# A nanobody against a Thermocladium HEPN domain-containing protein

The starting design is a 125-residue nanobody that meets its target, a HEPN domain-containing protein from Thermocladium, mainly through CDR3, with support from CDR2 and the framework. All structures and outcomes here are computed, and real binding may differ.

Target sequence: MVRCELEYVNAVRSKIGFDVPPIEEEGTMDEENCFAYAGIYLLGDIYVVYMKDEERVCIEEASTIDEAREVAKRFVKSIC

Starting design: EVQLQASGGGFVQPGGSLRLSCAASGYTLSNYAVGWFRQAPGKEREFVSAIGRGDSTFTYYADSVKGRFTISRDNSKNTVYLQMNSLRAEDTATYYCAPAGLFGPSPRESDYNYWGQGTQVTVSS

This is the structural model for those sequences.
Amino acid sequence: MVRCELEYVNAVRSKIGFDVPPIEEEGTMDEENCFAYAGIYLLGDIYVVYMKDEERVCIEEASTIDEAREVAKRFVKSIC
Amino acid sequence: EVQLQASGGGFVQPGGSLRLSCAASGYTLSNYAVGWFRQAPGKEREFVSAIGRGDSTFTYYADSVKGRFTISRDNSKNTVYLQMNSLRAEDTATYYCAPAGLFGPSPRESDYNYWGQGTQVTVSS
């Protein structure tokens, strides 16, 4: 489930830590002037899909890397 | 703590070009997305361009600079560049680069920390 509450997003960022890069990233170079980005992070046994556009930051948790990839691609496509 | 140093500014006539550099020492810049922002006197800091981490092809530009500015990185030199072509008087500003942490590129100023000193670009006839 996608969650965008600032308190939740900040809590998840703290658990990941600022020194841990994403496993994979998804984004687009926009011919139509839009911005979308998704990064996949590993947090313990789960994957965290960190997603943002110009207006918001949202997170969705996934059990498998394939699920996380689908979440990331779907988000970027929905914005761009 | 990640600190970036912007350099390469100067005085140039309208229509001219400059290349700005954003470099780090003591750490690997390719771990970070990097953004360029600028601030003219009496104005708020505004987004110019951002590039994704690593060998990413993610690049983003403000509408006011699209087609004229190009952001790039050279990981072997631990440096990000902003090539500015067709410069206009309204491009006059102090230019800053900053890392977006390890959470990817962003046009939002609030996603960046550790603002180093900027480099002055002055476009005047």

Numbering runs sequentially along each chain, rather than by an antibody scheme. In CDR3, Leu102 lies against the target's Phe18–Val20 loop, while Phe103 packs between the target's helical Arg13 and Ile16 and its strand residues Tyr41 and Tyr50. The backbone of binder residues 103–105 hydrogen-bonds to the target's Lys52. In CDR2, Arg53 pairs with the target's Glu25, and Phe58 rests on its Gly27 and Tyr37.

Each variant mutates the current lead, initially this design, and is compared with it.

## The middle of CDR3 and the CDR2 salt bridge

With Leu102→Phe and Phe103→Met, the binder is predicted to hold the target about as firmly as before. Phe102 leaves the target's loop and takes over Phe103's contacts with Arg13, Ile16 and Tyr50, while Met103 only grazes the target's Tyr37 and Tyr41. One ring seems to substitute for another. The lead is unchanged.

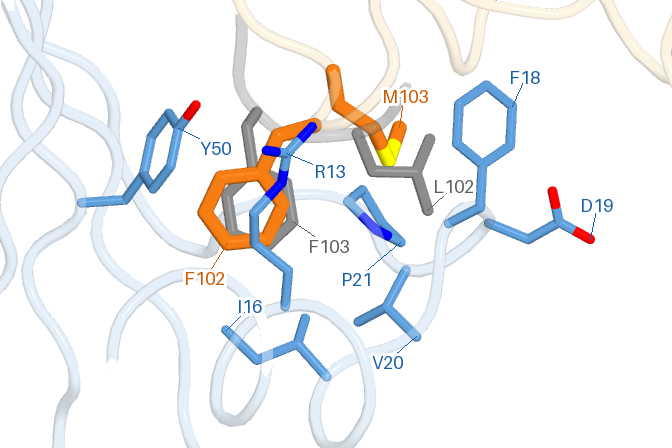
Leu102→Phe and Phe103→Met near the target's Arg13, Ile16 and Tyr50, with the old binder laid onto the new pose (old side chains gray, new orange, target blue). The close-ups each come from a single predicted structure, whose polar contacts are dashed; the text counts only contacts that most of the models share.

Gly104→Leu with Pro105→Phe renders the binder less potent in prediction. Both original CDR3 residues hydrogen-bond to the target's Lys52 through their backbone, and Pro105 packs on its Tyr37. The variant has no reliable placement. Glycine and proline may set a backbone shape that bulkier residues cannot keep, and both stay.

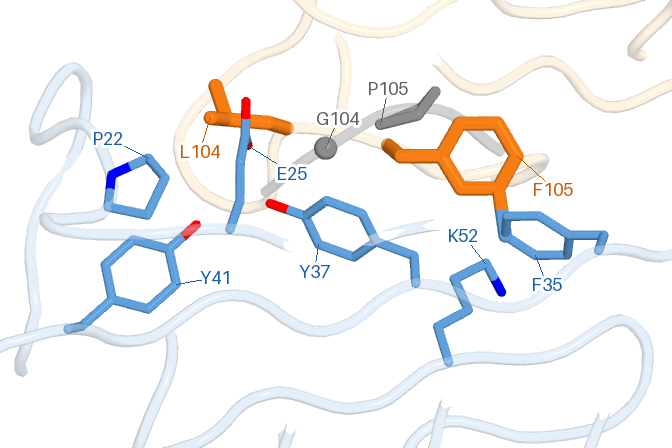
Gly104→Leu and Pro105→Phe with the target's Tyr37, Tyr41 and Lys52.

The binder carrying Arg53→Trp and Asp111→Met is expected to underperform the current lead. Arg53 packs on the target's Pro21 and Pro22 and forms a salt bridge with Glu25, which tryptophan cannot do. Asp111, in CDR3, only brushes the target's Lys52. The variant's pose is uncertain and either lost charge could matter. Neither mutation is kept.

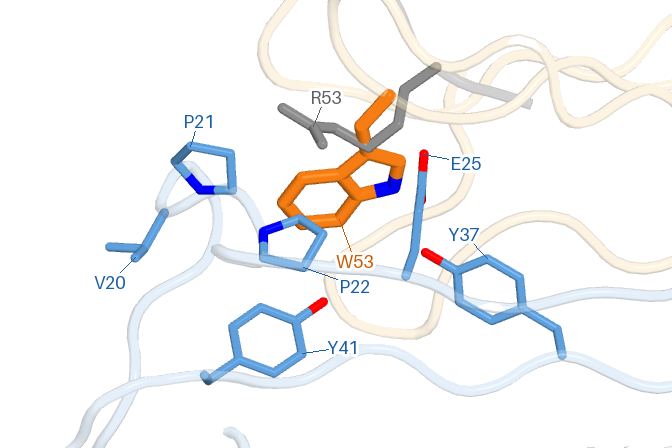
Arg53→Trp beside the target's Pro21, Pro22 and Glu25.

The expectation for Phe103→His with Ser106→Asn is weaker binding. Histidine brings polarity to the largely hydrophobic site by the target's Ile16 and Tyr50, and asparagine enlarges a CDR3 residue lying against its Lys52. Either could be unfavorable, but no dependable pose emerges to separate them. The pair is dropped.

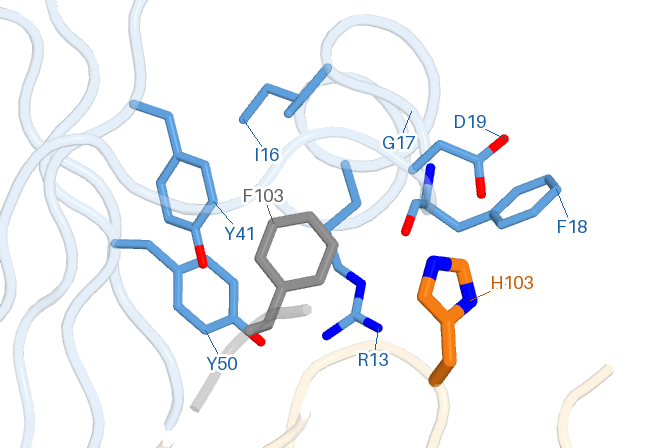
Phe103→His near the target's Ile16, Tyr41 and Tyr50, with the variant laid onto the earlier design's pose.

For the Gly104→Arg and Pro105→Leu variant, modelled binding strength shrinks. The backbone bonds to the target's Lys52 are again at stake, and arginine adds positive charge near that lysine. With no clear pose, repulsion is only a possibility; a disturbed loop shape would explain both variants at these positions. The lead stands.

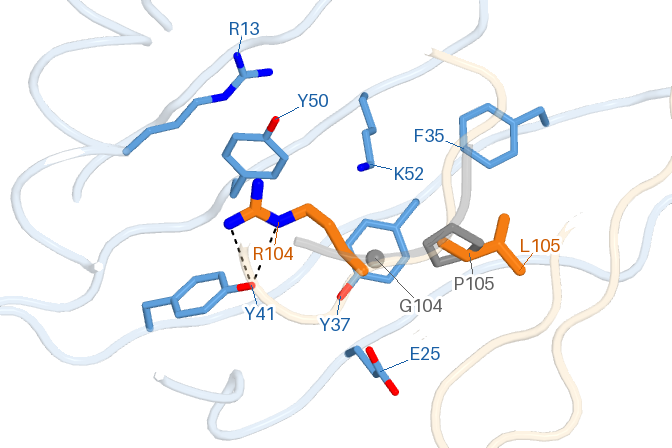
Gly104→Arg and Pro105→Leu with the target's Arg13, Tyr37 and Lys52.

With Ser106→Ile alone, the binder is predicted to grip less firmly. Serine packs on the target's Lys52, whereas the isoleucine variant cannot be placed with confidence. Together with the asparagine variant, this suggests little room beside the lysine. Serine stays.

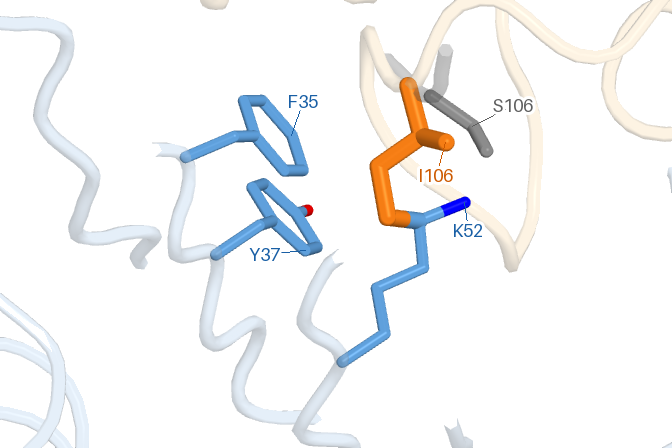
Ser106→Ile beside the target's Phe35, Tyr37 and Lys52.

Leu102→Ile with Ser106→Ile renders the binder less potent in the model. Isoleucine branches closer to the backbone than leucine, which might alter packing on the target's Phe18–Val20 loop, but the pose is unresolved. Since Ser106→Ile is unfavorable by itself, we learn little about position 102. Both are set aside.

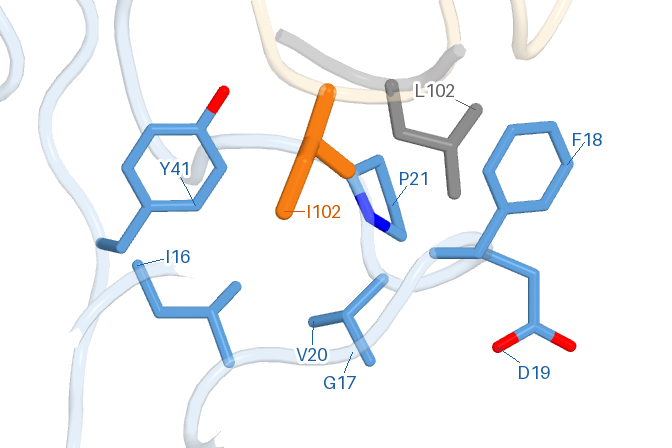
Leu102→Ile beside the target's Phe18, Asp19 and Val20.

## CDR3 and its flanks

The binder carrying Asp55→Gly and Phe103→Leu is predicted to outperform the current lead, and replaces it. Position 55, in CDR2, has no steady target contact before or after. Leu103 keeps phenylalanine's packing on the target's Arg13, Ile16, Tyr41 and Tyr50 and its backbone bond to Lys52, so this site needs no aromatic ring. The binder's Arg108 gains a hydrogen bond to the target's Glu54 backbone, while Leu102 loses its packing on Phe18. Neither mutation can be credited alone.

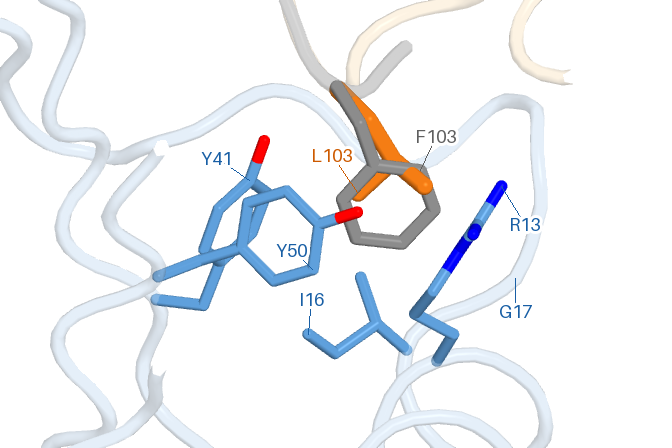
Phe103→Leu among the target's Arg13, Ile16, Tyr41 and Tyr50.

Pro105→Gly with Arg108→Lys is expected to weaken binding. In the lead, Arg108 hydrogen-bonds to the backbone of the target's Asp53, Glu54 and Arg56. Lysine keeps the charge but is less able to bridge several acceptors, and glycine removes the ring that packs on the target's Tyr37. These explanations remain inferences, as the variant finds no settled pose. It is not retained.

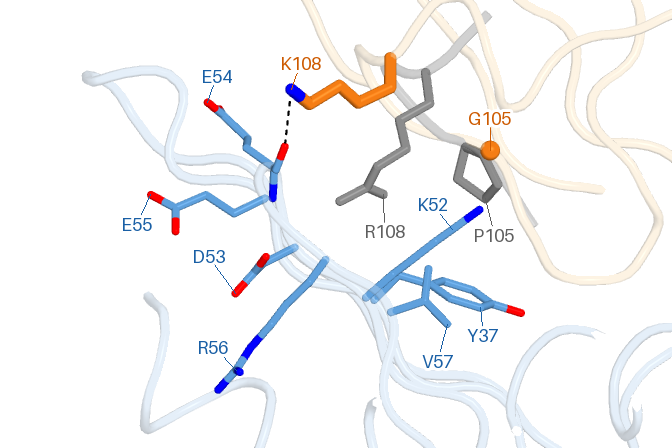
Pro105→Gly and Arg108→Lys with the target's Tyr37, Asp53, Glu54 and Arg56.

For the Pro99→Ser and Pro107→Glu variant, computed binding strength falls. Pro99 lightly touches the target's Phe18, and Pro107 packs on its Phe35. Replacing both may loosen CDR3, and glutamate brings a negative charge near the target's Glu54. The new placement is unreliable, and both prolines stay.

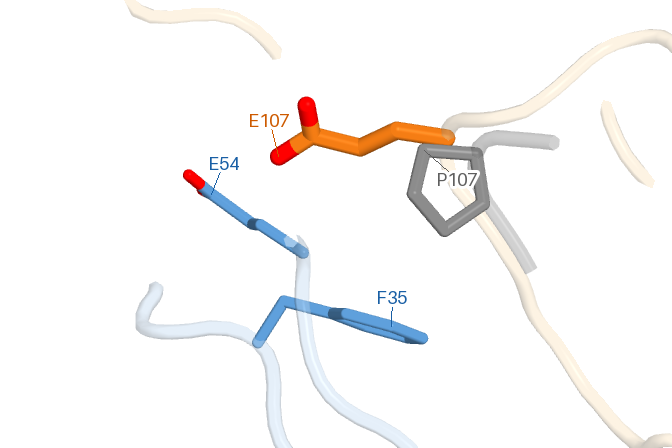
Pro107→Glu near the target's Phe35 and Glu54.

With Gly101→Phe and Asp111→Trp, the binder is predicted to hold the target far less firmly. In the current lead, Asp111 forms salt bridges with the target's Arg13 and Lys52, while Gly101 just reaches its Phe18. The variant, which has no trustworthy pose, removes that charge pairing and adds two large rings that may crowd CDR3. It is discarded.

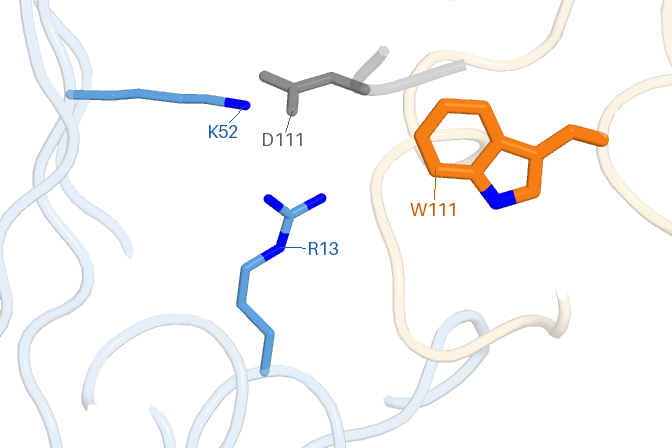
Asp111→Trp near the target's Arg13 and Lys52, with the variant laid onto the earlier design's pose.

## Around the target's Phe18 loop

Leu102→Tyr renders the binder far more potent in prediction, giving a new lead. Leucine packs on the target's Asp19, Val20 and Pro21; tyrosine extends this to Phe18 and Pro22. The backbone-to-backbone hydrogen bond shifts from the target's Phe18 to Gly17, and the bond to Tyr41 remains. Elsewhere, the binder's Val2, Ser106 and Arg108 gain packing on the target's Phe18, Lys52 and Val57 respectively, while Leu103 loses its packing on Tyr41. This single mutation probably helps because a broad ring covers more of the loop.

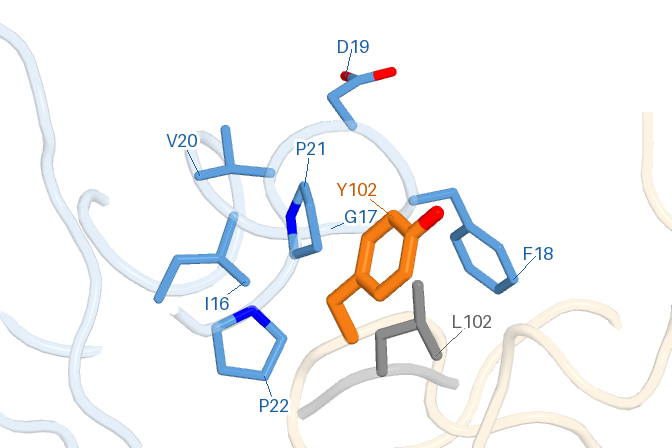
Leu102→Tyr along the target's loop from Gly17 to Pro22.

The binder carrying Ala100→His and Gly101→His is expected to fall far short of the current lead. Both small CDR3 residues skim the target's Phe18, and Gly101 also its Gly17. No convincing pose is found with the histidines. Both variants that enlarge Gly101 fare much worse, hinting at tight space, though neither isolates it. The lead stands.

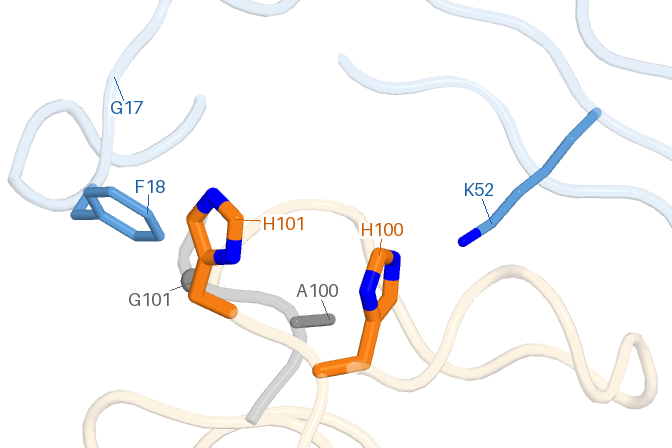
Ala100→His and Gly101→His near the target's Gly17 and Phe18.

Tyr32→Trp with Tyr102→Phe is expected to leave binding about unchanged. Trp32, in CDR1, still packs on the target's Phe18, and Phe102 reproduces tyrosine's contacts, suggesting that the ring matters more than the hydroxyl. Unlike the earlier Phe102 beside Met103, this one stays on the loop. The binder's Arg108 trades the target's Val57 for Glu54, and Ser110 and Asp111 lose hydrogen bonds to the target's Arg13 and Tyr50 respectively. The lead keeps both tyrosines.

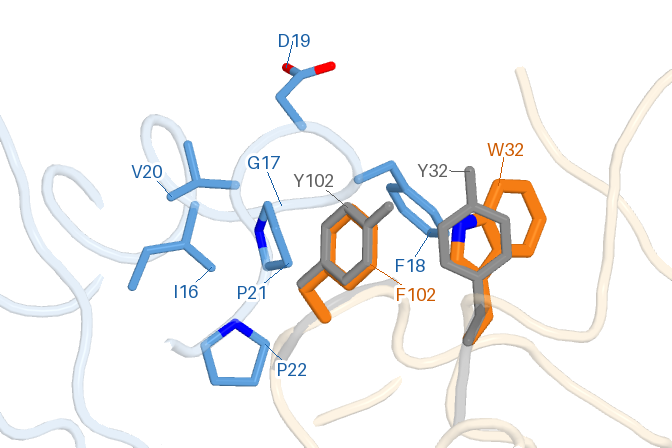
Tyr32→Trp and Tyr102→Phe with the target's loop from Gly17 to Pro22.

For the Pro99→Trp variant, predicted binding strength declines. Tryptophan packs on the target's Phe18 as proline does, but the binder's Val2 loses that contact, and Arg108 loses its bond to the target's Glu54 backbone and its packing on Val57. Proline may help shape the base of CDR3, which would also fit the serine variant. It is kept.

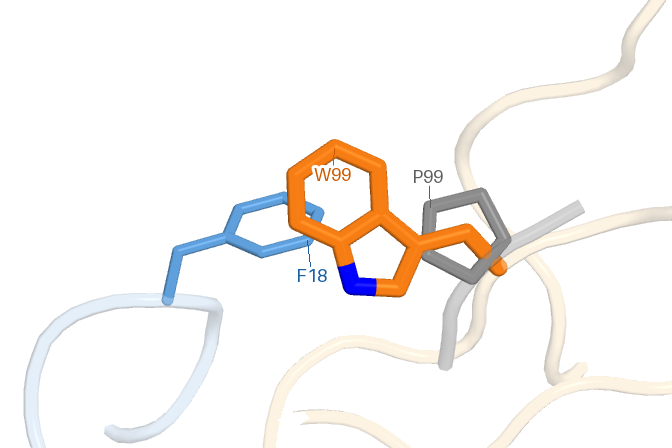
Pro99→Trp beside the target's Phe18.

With Tyr32→Ala and Glu109→Pro, the binder is predicted to hold the target more firmly, and this becomes the lead. Ala32 scarcely reaches the target's Phe18, but the binder's Tyr27 now packs there. Position 109 has no steady contact either way, though proline may stiffen CDR3. Arg108 gains packing on the target's Glu54, loses its Val57 contact and its bond to the Glu55 backbone, and nears the like-charged Arg13. The binder's Ser110 loses its bond to that arginine. These mixed changes do not clearly explain the gain or assign it to one mutation.

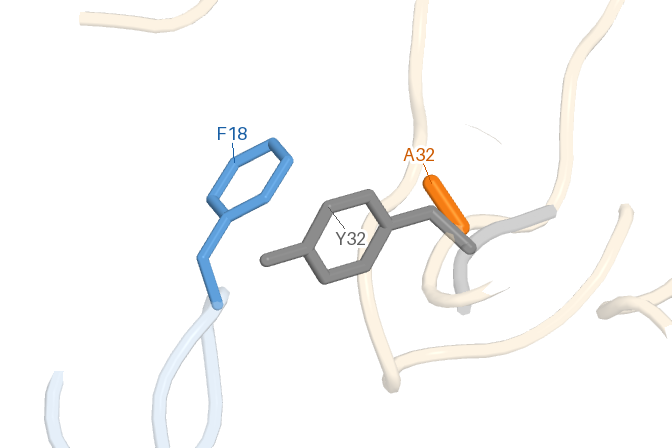
Tyr32→Ala beside the target's Phe18.

## CDR2 on the target's strands

Phe58→Ile renders the binder less potent in the model. Phenylalanine covers the target's Glu25, Glu26, Gly27 and Tyr37, while isoleucine reaches only the last two. The binder's framework Tyr60 also loses its hydrogen bond to the target's Thr28 backbone. A flat ring probably suits the surface left open by a strand glycine, and Phe58 stays.

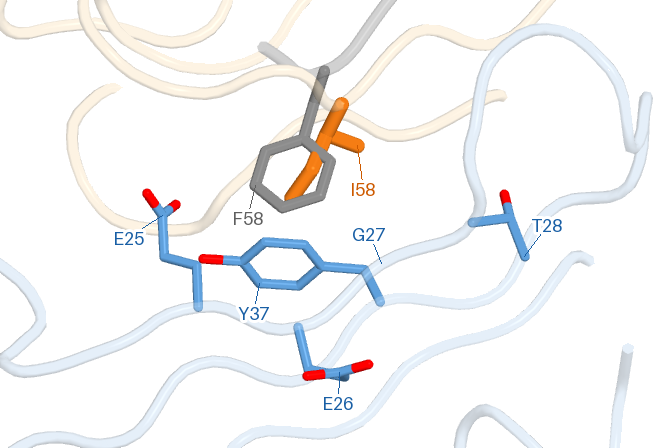
Phe58→Ile against the target's Glu25, Glu26, Gly27 and Tyr37.

## What this target wants

The best design carries Tyr32→Ala, Asp55→Gly, Leu102→Tyr, Phe103→Leu and Glu109→Pro. It is predicted to bind far better than the start, with a confidently modelled interface.

Final design: EVQLQASGGGFVQPGGSLRLSCAASGYTLSNAAVGWFRQAPGKEREFVSAIGRGGSTFTYYADSVKGRFTISRDNSKNTVYLQMNSLRAEDTATYYCAPAGYLGPSPRPSDYNYWGQGTQVTVSS

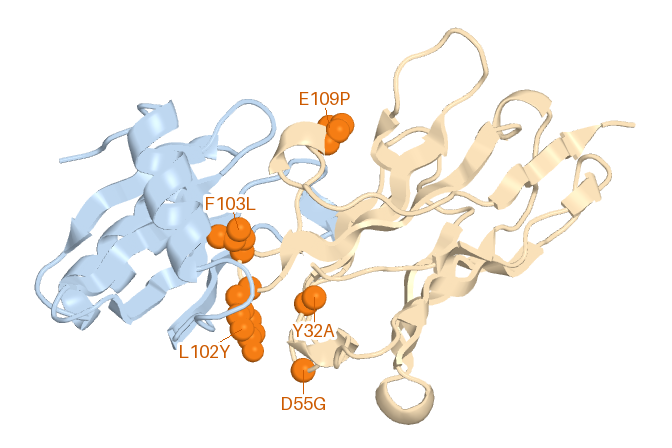
The final complex, with the target pale blue, the binder pale orange and side chains that differ from the start as orange spheres.

The predictions favor an aromatic ring at binder position 102, spread along the target's Phe18–Pro22 loop, beside a hydrophobic residue such as leucine at 103, facing its Arg13, Ile16 and Tyr50. They also favor an aromatic at 58, over the target's Gly27, and a small Ser106 against its Lys52. Pro99 is preferred beside the target's Phe18, which the binder's Val2, Tyr27 and Tyr114 also surround.

Evidence from paired mutations is less specific, but supports keeping Gly104 and Pro105 for backbone bonds to the target's Lys52, Pro107 against its Phe35, and Arg108 along its Glu54–Arg56 loop. It likewise supports the salt bridges from binder Arg53 to target Glu25 and from binder Asp111 to target Arg13.

The changes to avoid, by these predictions, are added bulk at binder positions 100, 101, 104 and 106, replacement of the original CDR3 prolines, and the exchange of salt-bridging charges for hydrophobic side chains.